# Side-chain chemistry of a minibinder against methyltransferase type 12

The site on methyltransferase type 12 posed a problem of mixed chemistry. Its helices and loops placed acidic and hydroxyl-bearing side chains among hydrophobic ones, so a binder had to bury surface without stranding polar groups. All structures and outcomes here were computed rather than measured, and the predicted effects on binding may be mistaken.

Target sequence: MYGSDYYVDRDKEAALADAEQFAKAVLDRYSPGSVLELGCGTGTLLYPYRDRDIDVHGVDLSETARDTSALSDSEFEIHDLTQPYSPNQVYDIVLCVEVLEHIPEESAETIVESICTSGNVAIVTAAPPGQGGTHHVNEQPHEYWIEKFEQYDMEHKQQKSIRIGNELELSELTWVEKNIFVFES

Starting binder, a loop followed by three helices: RFFFGGNPEAEAIASEMVSKFKEAAAESKNKKEAAEKMYKIYLEYSKKYPEYGSYLFYFPIDYLYKFFRR

Modelled complex:
């Protein structure tokens, strides 16, 4: 059916364009040699960095996502992020997008520690109360997360967070631009 | 992203769907034909399992990105 054909091409291009746009906003402000994503899914957000020859590593629990990802086997690691994650290096940037609201509250400290000890800059999103979504088990006010990151000496960069959010005009990840936080050690 | 990777039901559904993507790719002569078949498969799964539709959405996209020219 020709309607299905149009829909597939548009959605593929929009999702990849979102990833490219997000990466450009980050790269306008940082010059990382390495990027880690915790909860990477199929790894779509890492492709723009990898395509620029930046070292990338993605972590997720889904083996099907790993099988589907364009990331290589050495670039994709299976790990349950309710358990501590300790990479064998510190990354210039750690990304954690659309993950925090899915981590049970008793594991919130664990994921925050994993983020903060894995990288010098953390760029994360978190669903605020009332956003809703499938299996959102820990929607918290922004202050909740900011306080936890500050316990690990990761300072919220409010102006950078606002500017990145205002620059983004995402098609498929539209709520990301409203809930992004940049933290620097 | 992380959310569905930790859910055994979501993982089983995604694995089954991706196995059908592999069959569709083997039967297809080009990216356009493969994309049409895979998206039809995705729509069937998202209709059957509406709570996982946003999770399942990225699999055909990244499969095509990995295994076919755009």
């Amino acid at each position: 059916m020709y309607g299905s054909d149009y829909y597939v091409d548009r959605d593929k291009e929009a999702a990849l364009a979102d990833a490219e746009q997000f990466a450009k906003a980050v790269l306008d402000r940082y010059s990382p040699g390495s990027v880690l994503e915790l909860g990477c899914g199929t790894g779509t957000l890492l492709y723009p960095y990898r395509d620029r020859d930046i070292d990338v590593h993605g972590v997720d629990l889904s083996e099907t996502a790993r099988d589907t990802s364009a990331l290589s086997d050495s670039e994709f690691e299976i790990h349950d992020l309710t358990q501590p994650y300790s990479p064998n290096q510190v990354y210039d940037i750690v990304l954690c997008v659309e993950v925090l609201e899915h981590i049970p509250e008793e594991s919130a400290e664990t994921i925050v520690e994993s983020i903060c000890t894995s990288g010098n800059v953390a760029i994360v999103t978190a669903a605020p109360p009332g956003q809703g979504g499938t299996h959102h088990v820990n929607e918290q006010p922004h202050e909740y997360w900011i306080e936890k990151f500050e316990q690990y000496d990761m300072e919220h960069k409010q102006q950078k967070s606002i500017r990145i959010g205002n620059e983004l005009e995402l098609s498929e990840l539209t709520w990301v631009e409203k809930n992004i936080f940049v933290f620097e050690s | 992203r992380f959310f569905f990777g930790g859910n055994p039901e979501a993982e089983a559904i995604a694995s089954e769907m991706v196995s059908k993507f592999k069959e569709a790719a083997a039967e297809s002569k080009n990216k356009k034909e493969a994309a049409e078949k895979m998206y039809k498969i995705y729509l069937e799964y998202s209709k059957k399992y509406p709570e996982y539709g946003s999770y399942l959405f990225y699999f055909p996209i990244d499969y095509l990105y990995k295994f076919f020219r755009r």

Each design added mutations to the running best, initially this binder, and was compared with it. Mutated residues always belong to the binder.

## 1. A14V and F57N

A14 in helix 1 rested on target T64, and F57 in helix 3 lay against target D11 and E172. With both mutated, predicted affinity was much lower, and the design was dropped. V14 still met T64, but N57 only grazed target Y7 and E172. Losing the ring's packing was a plausible cause, although crowding by valine could not be excluded.

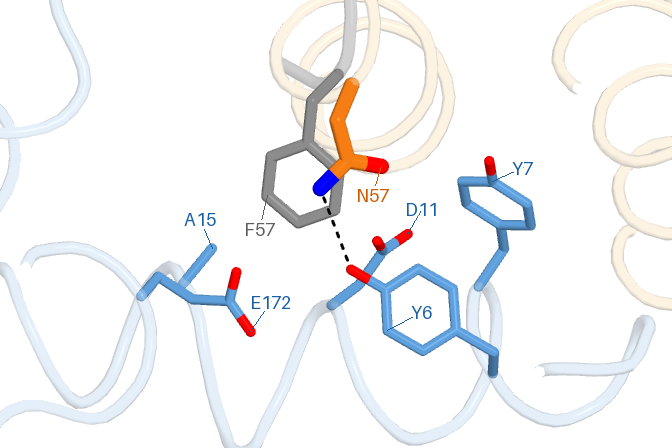
F57N is shown with target Y7, D11 and E172, with the old side chain gray, the new one orange and target residues blue. Here and below, any dashes link polar atoms that lie close in one sampled model; the text goes by what most predictions agree on, which may be fewer bonds.

## 2. K32S and F59L

K32 in helix 2 formed a salt bridge with target D5, while F59 in helix 3 covered target T42, T64, A65 and T68. Predicted affinity fell sharply, so neither mutation was kept. S32 had no lasting contact, and L59 reached only T42. Leucine probably could not span the ring's patch, though the lost bridge may also have mattered.

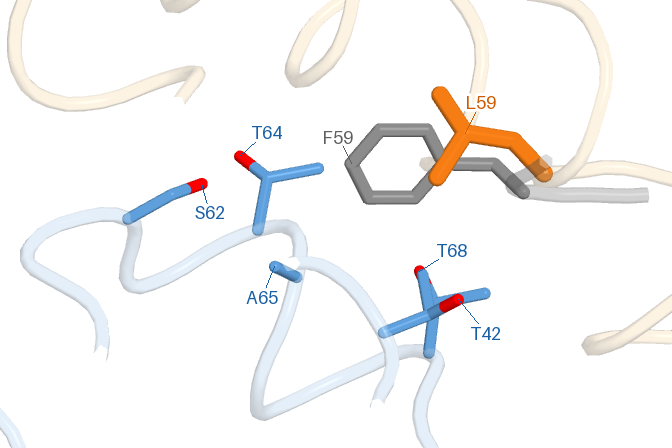
F59L is shown among target T42, T64, A65 and T68.

## 3. A35V and F57N

A35 in helix 2 only brushed target V8, and F57 lay against target D11 and E172. This pair also gave much lower predicted affinity and was discarded. V35 packed against V8, but N57 lost steady contact and the binder shifted. Two poor results sharing F57N cast suspicion on asparagine here, without isolating it.

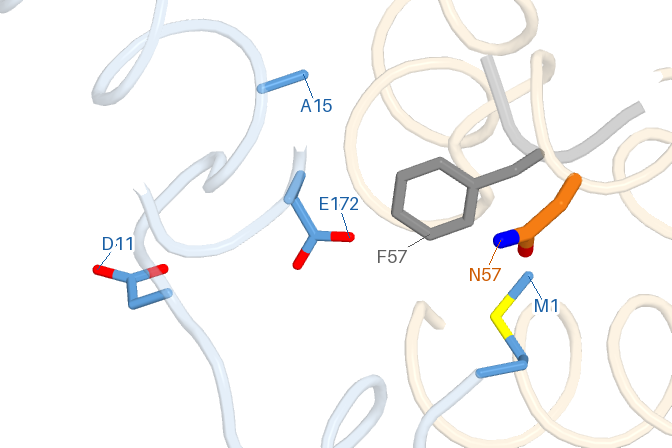
F57N is shown near target D11, A15 and E172.

## 4. S54H

S54 in helix 3 had no persistent contact with the target. Histidine left predicted affinity essentially unchanged and was not adopted. It made no steady contact either, suggesting that the position lay outside the interface.

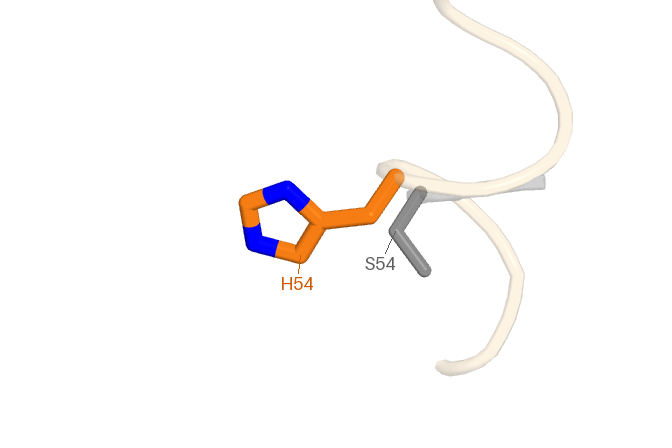
S54H is shown, with no target residue near enough to draw.

## 5. F57L and F68N

F57 touched target D11 and E172, whereas F68, late in helix 3, had no steady partner. Predicted affinity was higher, and the pair entered the running best. L57 retained the packing on D11, and N68 just reached target K12. Leucine may have supplied enough nonpolar surface while asparagine replaced an unused ring, but their contributions were not separated.

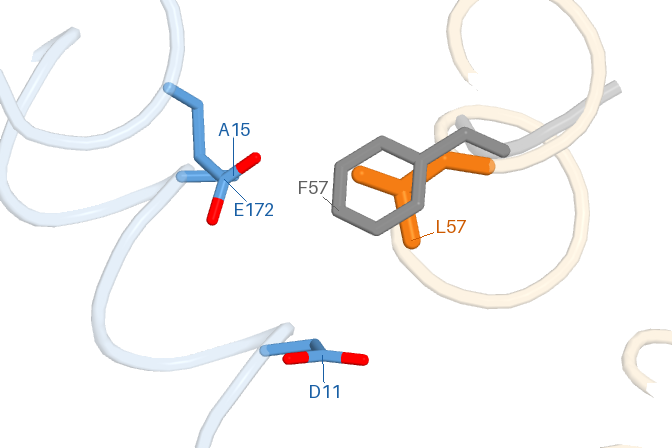
F57L is shown beside target D11, A15 and E172.

## 6. F2R

F2, in the opening loop, packed against target L45 and L173. Arginine raised predicted affinity and was carried forward. R2 still leaned on L45, and added a salt bridge to target E37 and a hydrogen bond to the backbone of target G39. Its aliphatic stem and charged tip probably suited a spot that was both hydrophobic and acidic.

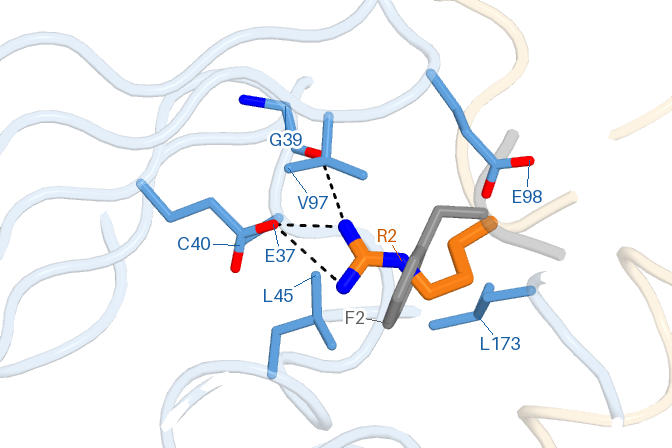
F2R is shown with target E37, G39, L45 and L173.

## 7. Y52N

Y52 in helix 3 rested on target T134. Predicted affinity was far lower with asparagine, so tyrosine stayed. N52 made no steady contact, and binder F3 lost its packing on target H102. The short amide apparently could not replace a ring that may also have steadied the binder's loop.

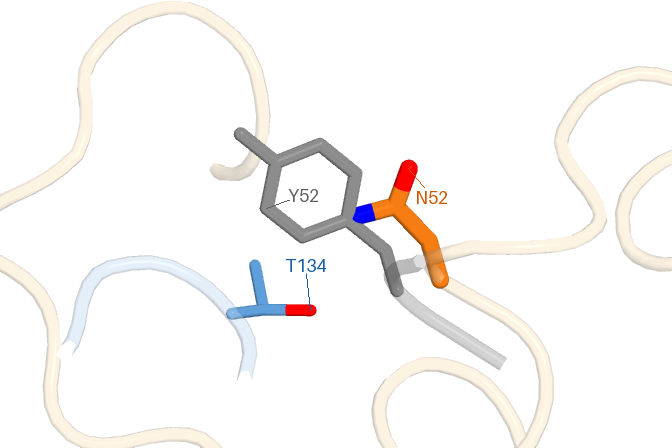
Y52N is shown next to target T134.

## 8. D62L

D62 in helix 3 hydrogen-bonded to target T42, T44 and Y47. Leucine gave much lower predicted affinity and was rejected. No reliable binding geometry emerged, so its contacts could not be read. One possibility was that a bulkier nonpolar side chain did not fit among these hydroxyl groups.

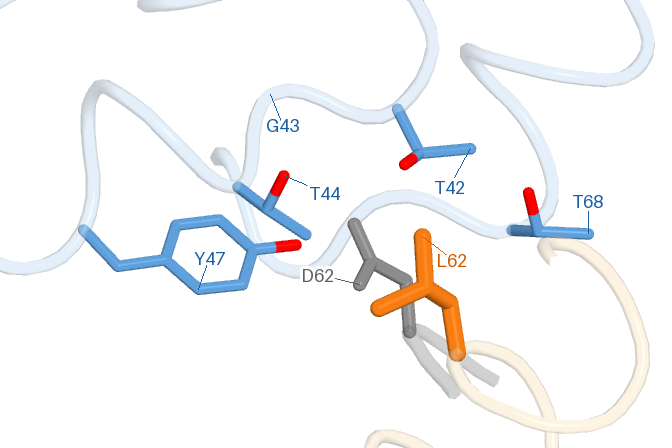
D62L is shown with target T42, T44 and Y47.

## 9. Y63W

Y63 in helix 3 lay against target T68. The mutation lowered predicted affinity and was set aside. W63 still touched T68, while binder K66 lost its packing on target S69. The larger ring may have disturbed its neighbours, but the contacts offered no firm explanation.

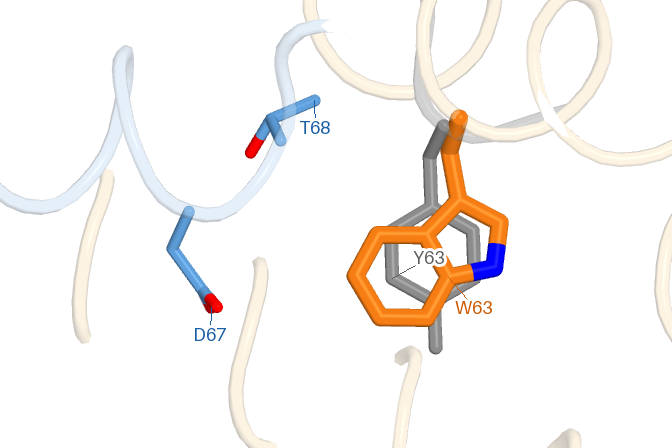
Y63W is shown beside target D67 and T68.

## 10. F3W and L57H

Loop residue F3 packed against target G39, D60, V99 and H102, with a backbone hydrogen bond to H102, and L57 touched target D11. A large drop in predicted affinity ruled the pair out. W3 met only target L81 and H102 and lost the hydrogen bond, while H57 traded D11 for target E172. An oversized indole, a more polar residue at 57, or both could have been responsible.

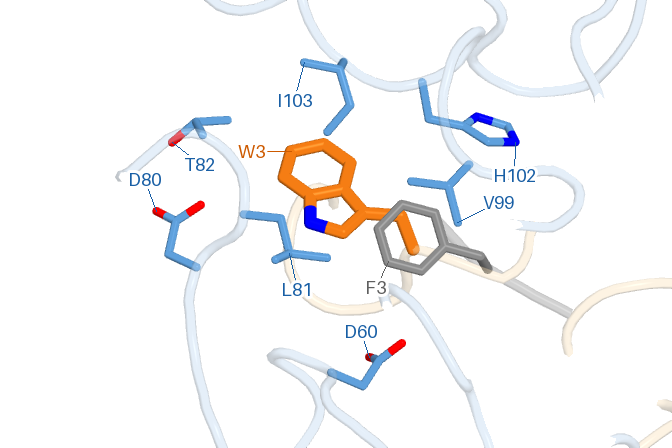
F3W is shown with target D60, L81, V99 and H102.

## 11. K40V and Y52E

K40 in helix 2 scarcely reached target S4, and Y52 rested on target T134. Predicted affinity was again much lower, and the running best stood. V40 had no steady partner, and E52 only skimmed target H135. Given the result for Y52N alone, removal of the ring was the likelier cause.

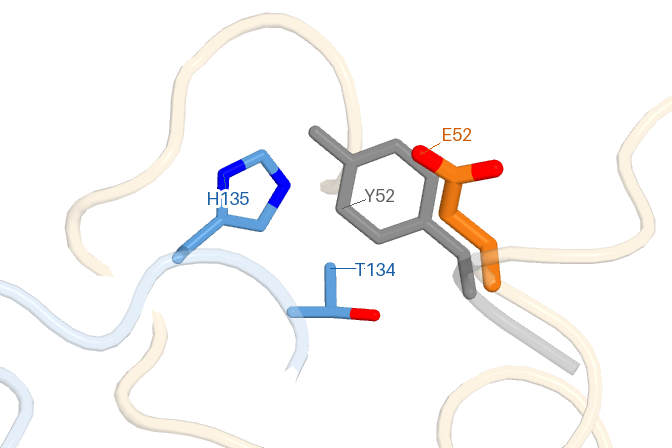
Y52E is shown with target T134 and H135.

## 12. I61V

I61 in helix 3 packed against target K12 and L16. With valine, predicted affinity was higher, and this became the running best. Though one carbon smaller, V61 kept both contacts and added target A15, perhaps because it let the two helices settle closer together.

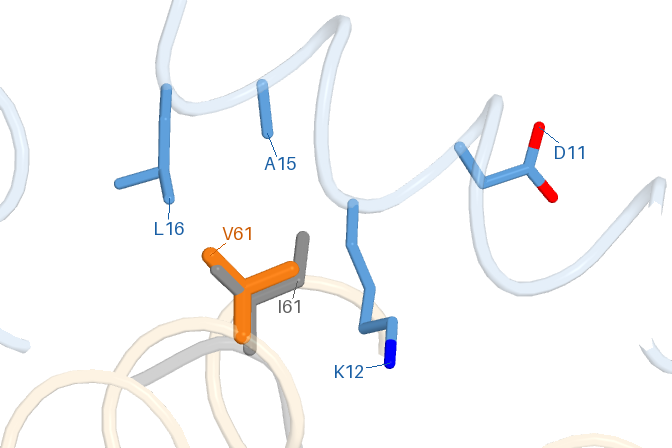
I61V is shown against target K12, A15 and L16.

## 13. F3Y

F3 sat among target G39, D60, V99 and H102. Adding a hydroxyl made no appreciable difference to predicted affinity, and phenylalanine was retained. Y3 preserved these contacts and the backbone hydrogen bond, and also reached target L81. The shared ring seemed to do the work.

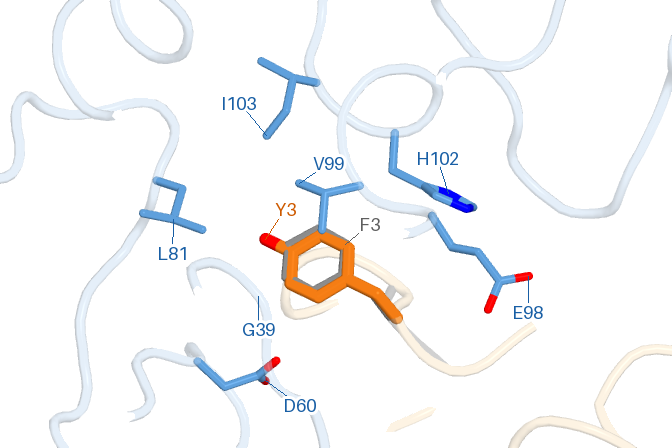
F3Y is shown among target G39, D60, L81, V99 and H102.

## 14. E36Y and Y65V

E36 in helix 2 lay against the like-charged target D5. Y65 in helix 3 touched target L16, Y47 and A70 and hydrogen-bonded to target D51. Together the mutations gave lower predicted affinity and were not kept. Y36 packed on D5 without the repulsion, while V65 kept its packing partners but lost the bond to D51. That loss may have outweighed any relief, though neither mutation was tested alone.

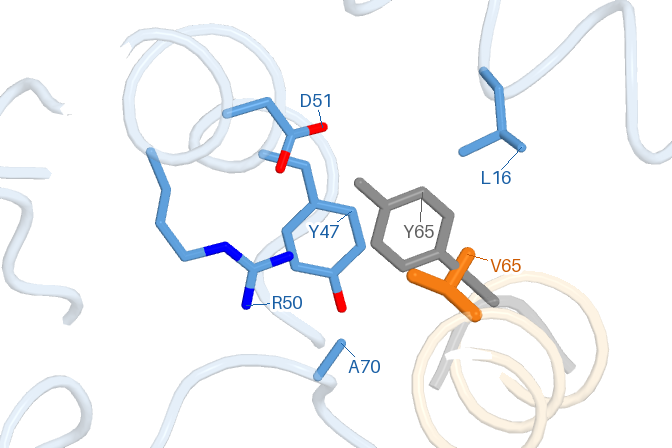
Y65V is shown with target L16, Y47, D51 and A70.

## 15. Y39N and D62A

Y39 in helix 2 touched target V8, and D62 held hydrogen bonds to target T42, T44 and Y47. Predicted affinity rose, and both mutations were adopted. N39 kept V8 and hydrogen-bonded to target K12. A62 gave up the aspartate's bonds and packed on target T42 and T68, while binder Y58 gained a backbone hydrogen bond to T42. Credit could not be divided, but the contrast with D62L suggested that small size mattered more at 62 than hydrogen bonding.

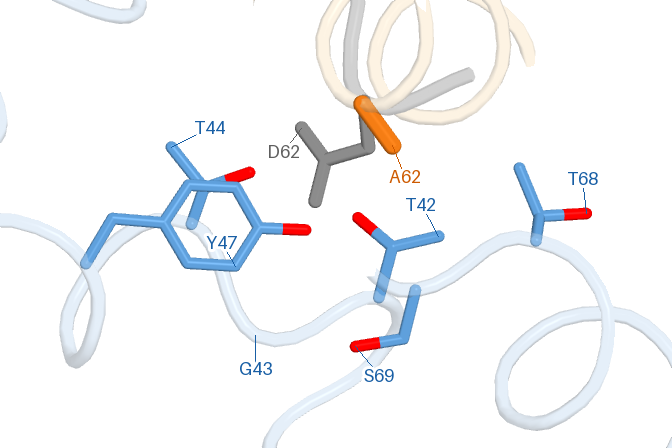
D62A is shown with target T42, T44, Y47 and T68.

## 16. Y52F

Y52 now packed against target T134 and H135 and hydrogen-bonded to H135. Predicted affinity was about the same with phenylalanine, so tyrosine remained. F52 lost the bond but kept both packing contacts. Together with the asparagine and glutamate variants, this pointed to the ring as the important feature.

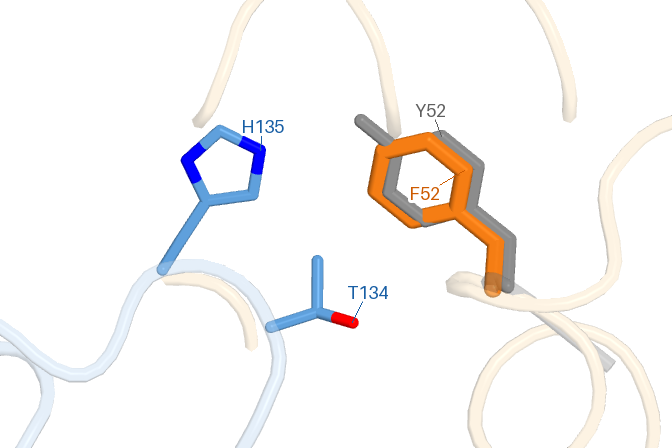
Y52F is shown beside target T134 and H135.

## 17. K32Y

K32, once paired with target D5, no longer had a steady contact. Tyrosine left predicted affinity level and was not taken up. Y32 found no partner either, so the position appeared peripheral in this pose.

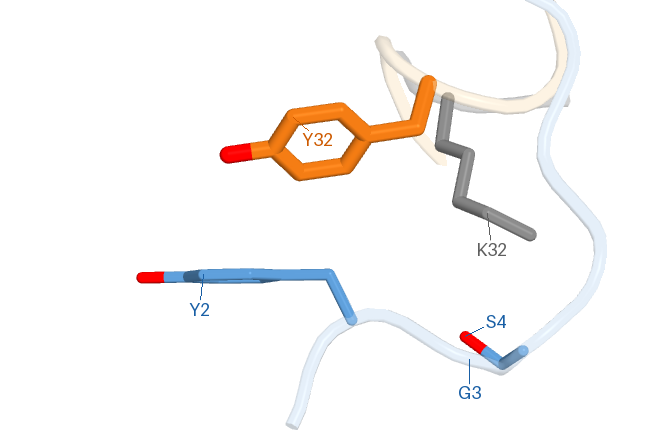
K32Y is shown near target Y2, G3 and S4.

## What the predictions favored

The best design overall was design 15, which combined F2R, Y39N, F57L, I61V, D62A and F68N. Its interface was modelled with confidence, and its predicted affinity was much higher than that of the starting binder.

Final sequence: RRFFGGNPEAEAIASEMVSKFKEAAAESKNKKEAAEKMNKIYLEYSKKYPEYGSYLLYFPVAYLYKFNRR

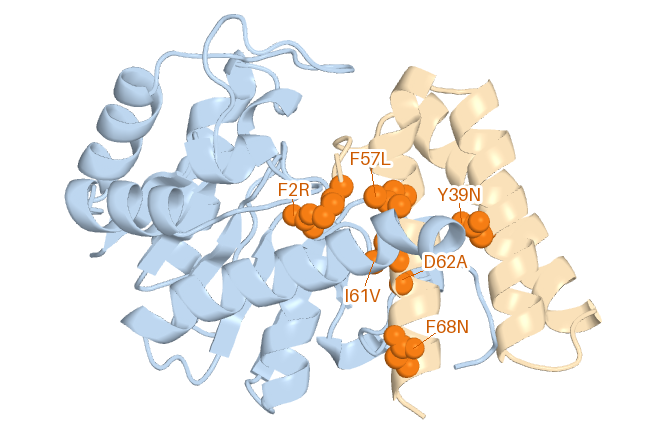
The final complex is shown with the target pale blue, the binder pale orange and the side chains that differ from the start as orange spheres.

Helix 3 carried most of the interface. The predictions favored an aromatic ring at binder position 52 against target T134 and H135, and compact valine at 61 against target K12, A15 and L16. Evidence from paired mutations also supported leucine at 57, phenylalanine at 59 over target T42, T64, A65 and T68, alanine at 62, tyrosine at 65 reaching target D51, and asparagine at 39 in helix 2 near target K12.

In the binder's loop, the predictions favored phenylalanine or tyrosine at 3, beside target V99 and H102, and arginine at 2, whose acidic partner in the final model was target E98. They argued against small polar or acidic residues at 52, leucine at 62 and tryptophan at 63. Less certainly, they also disfavored tryptophan at 3 and asparagine or histidine at 57.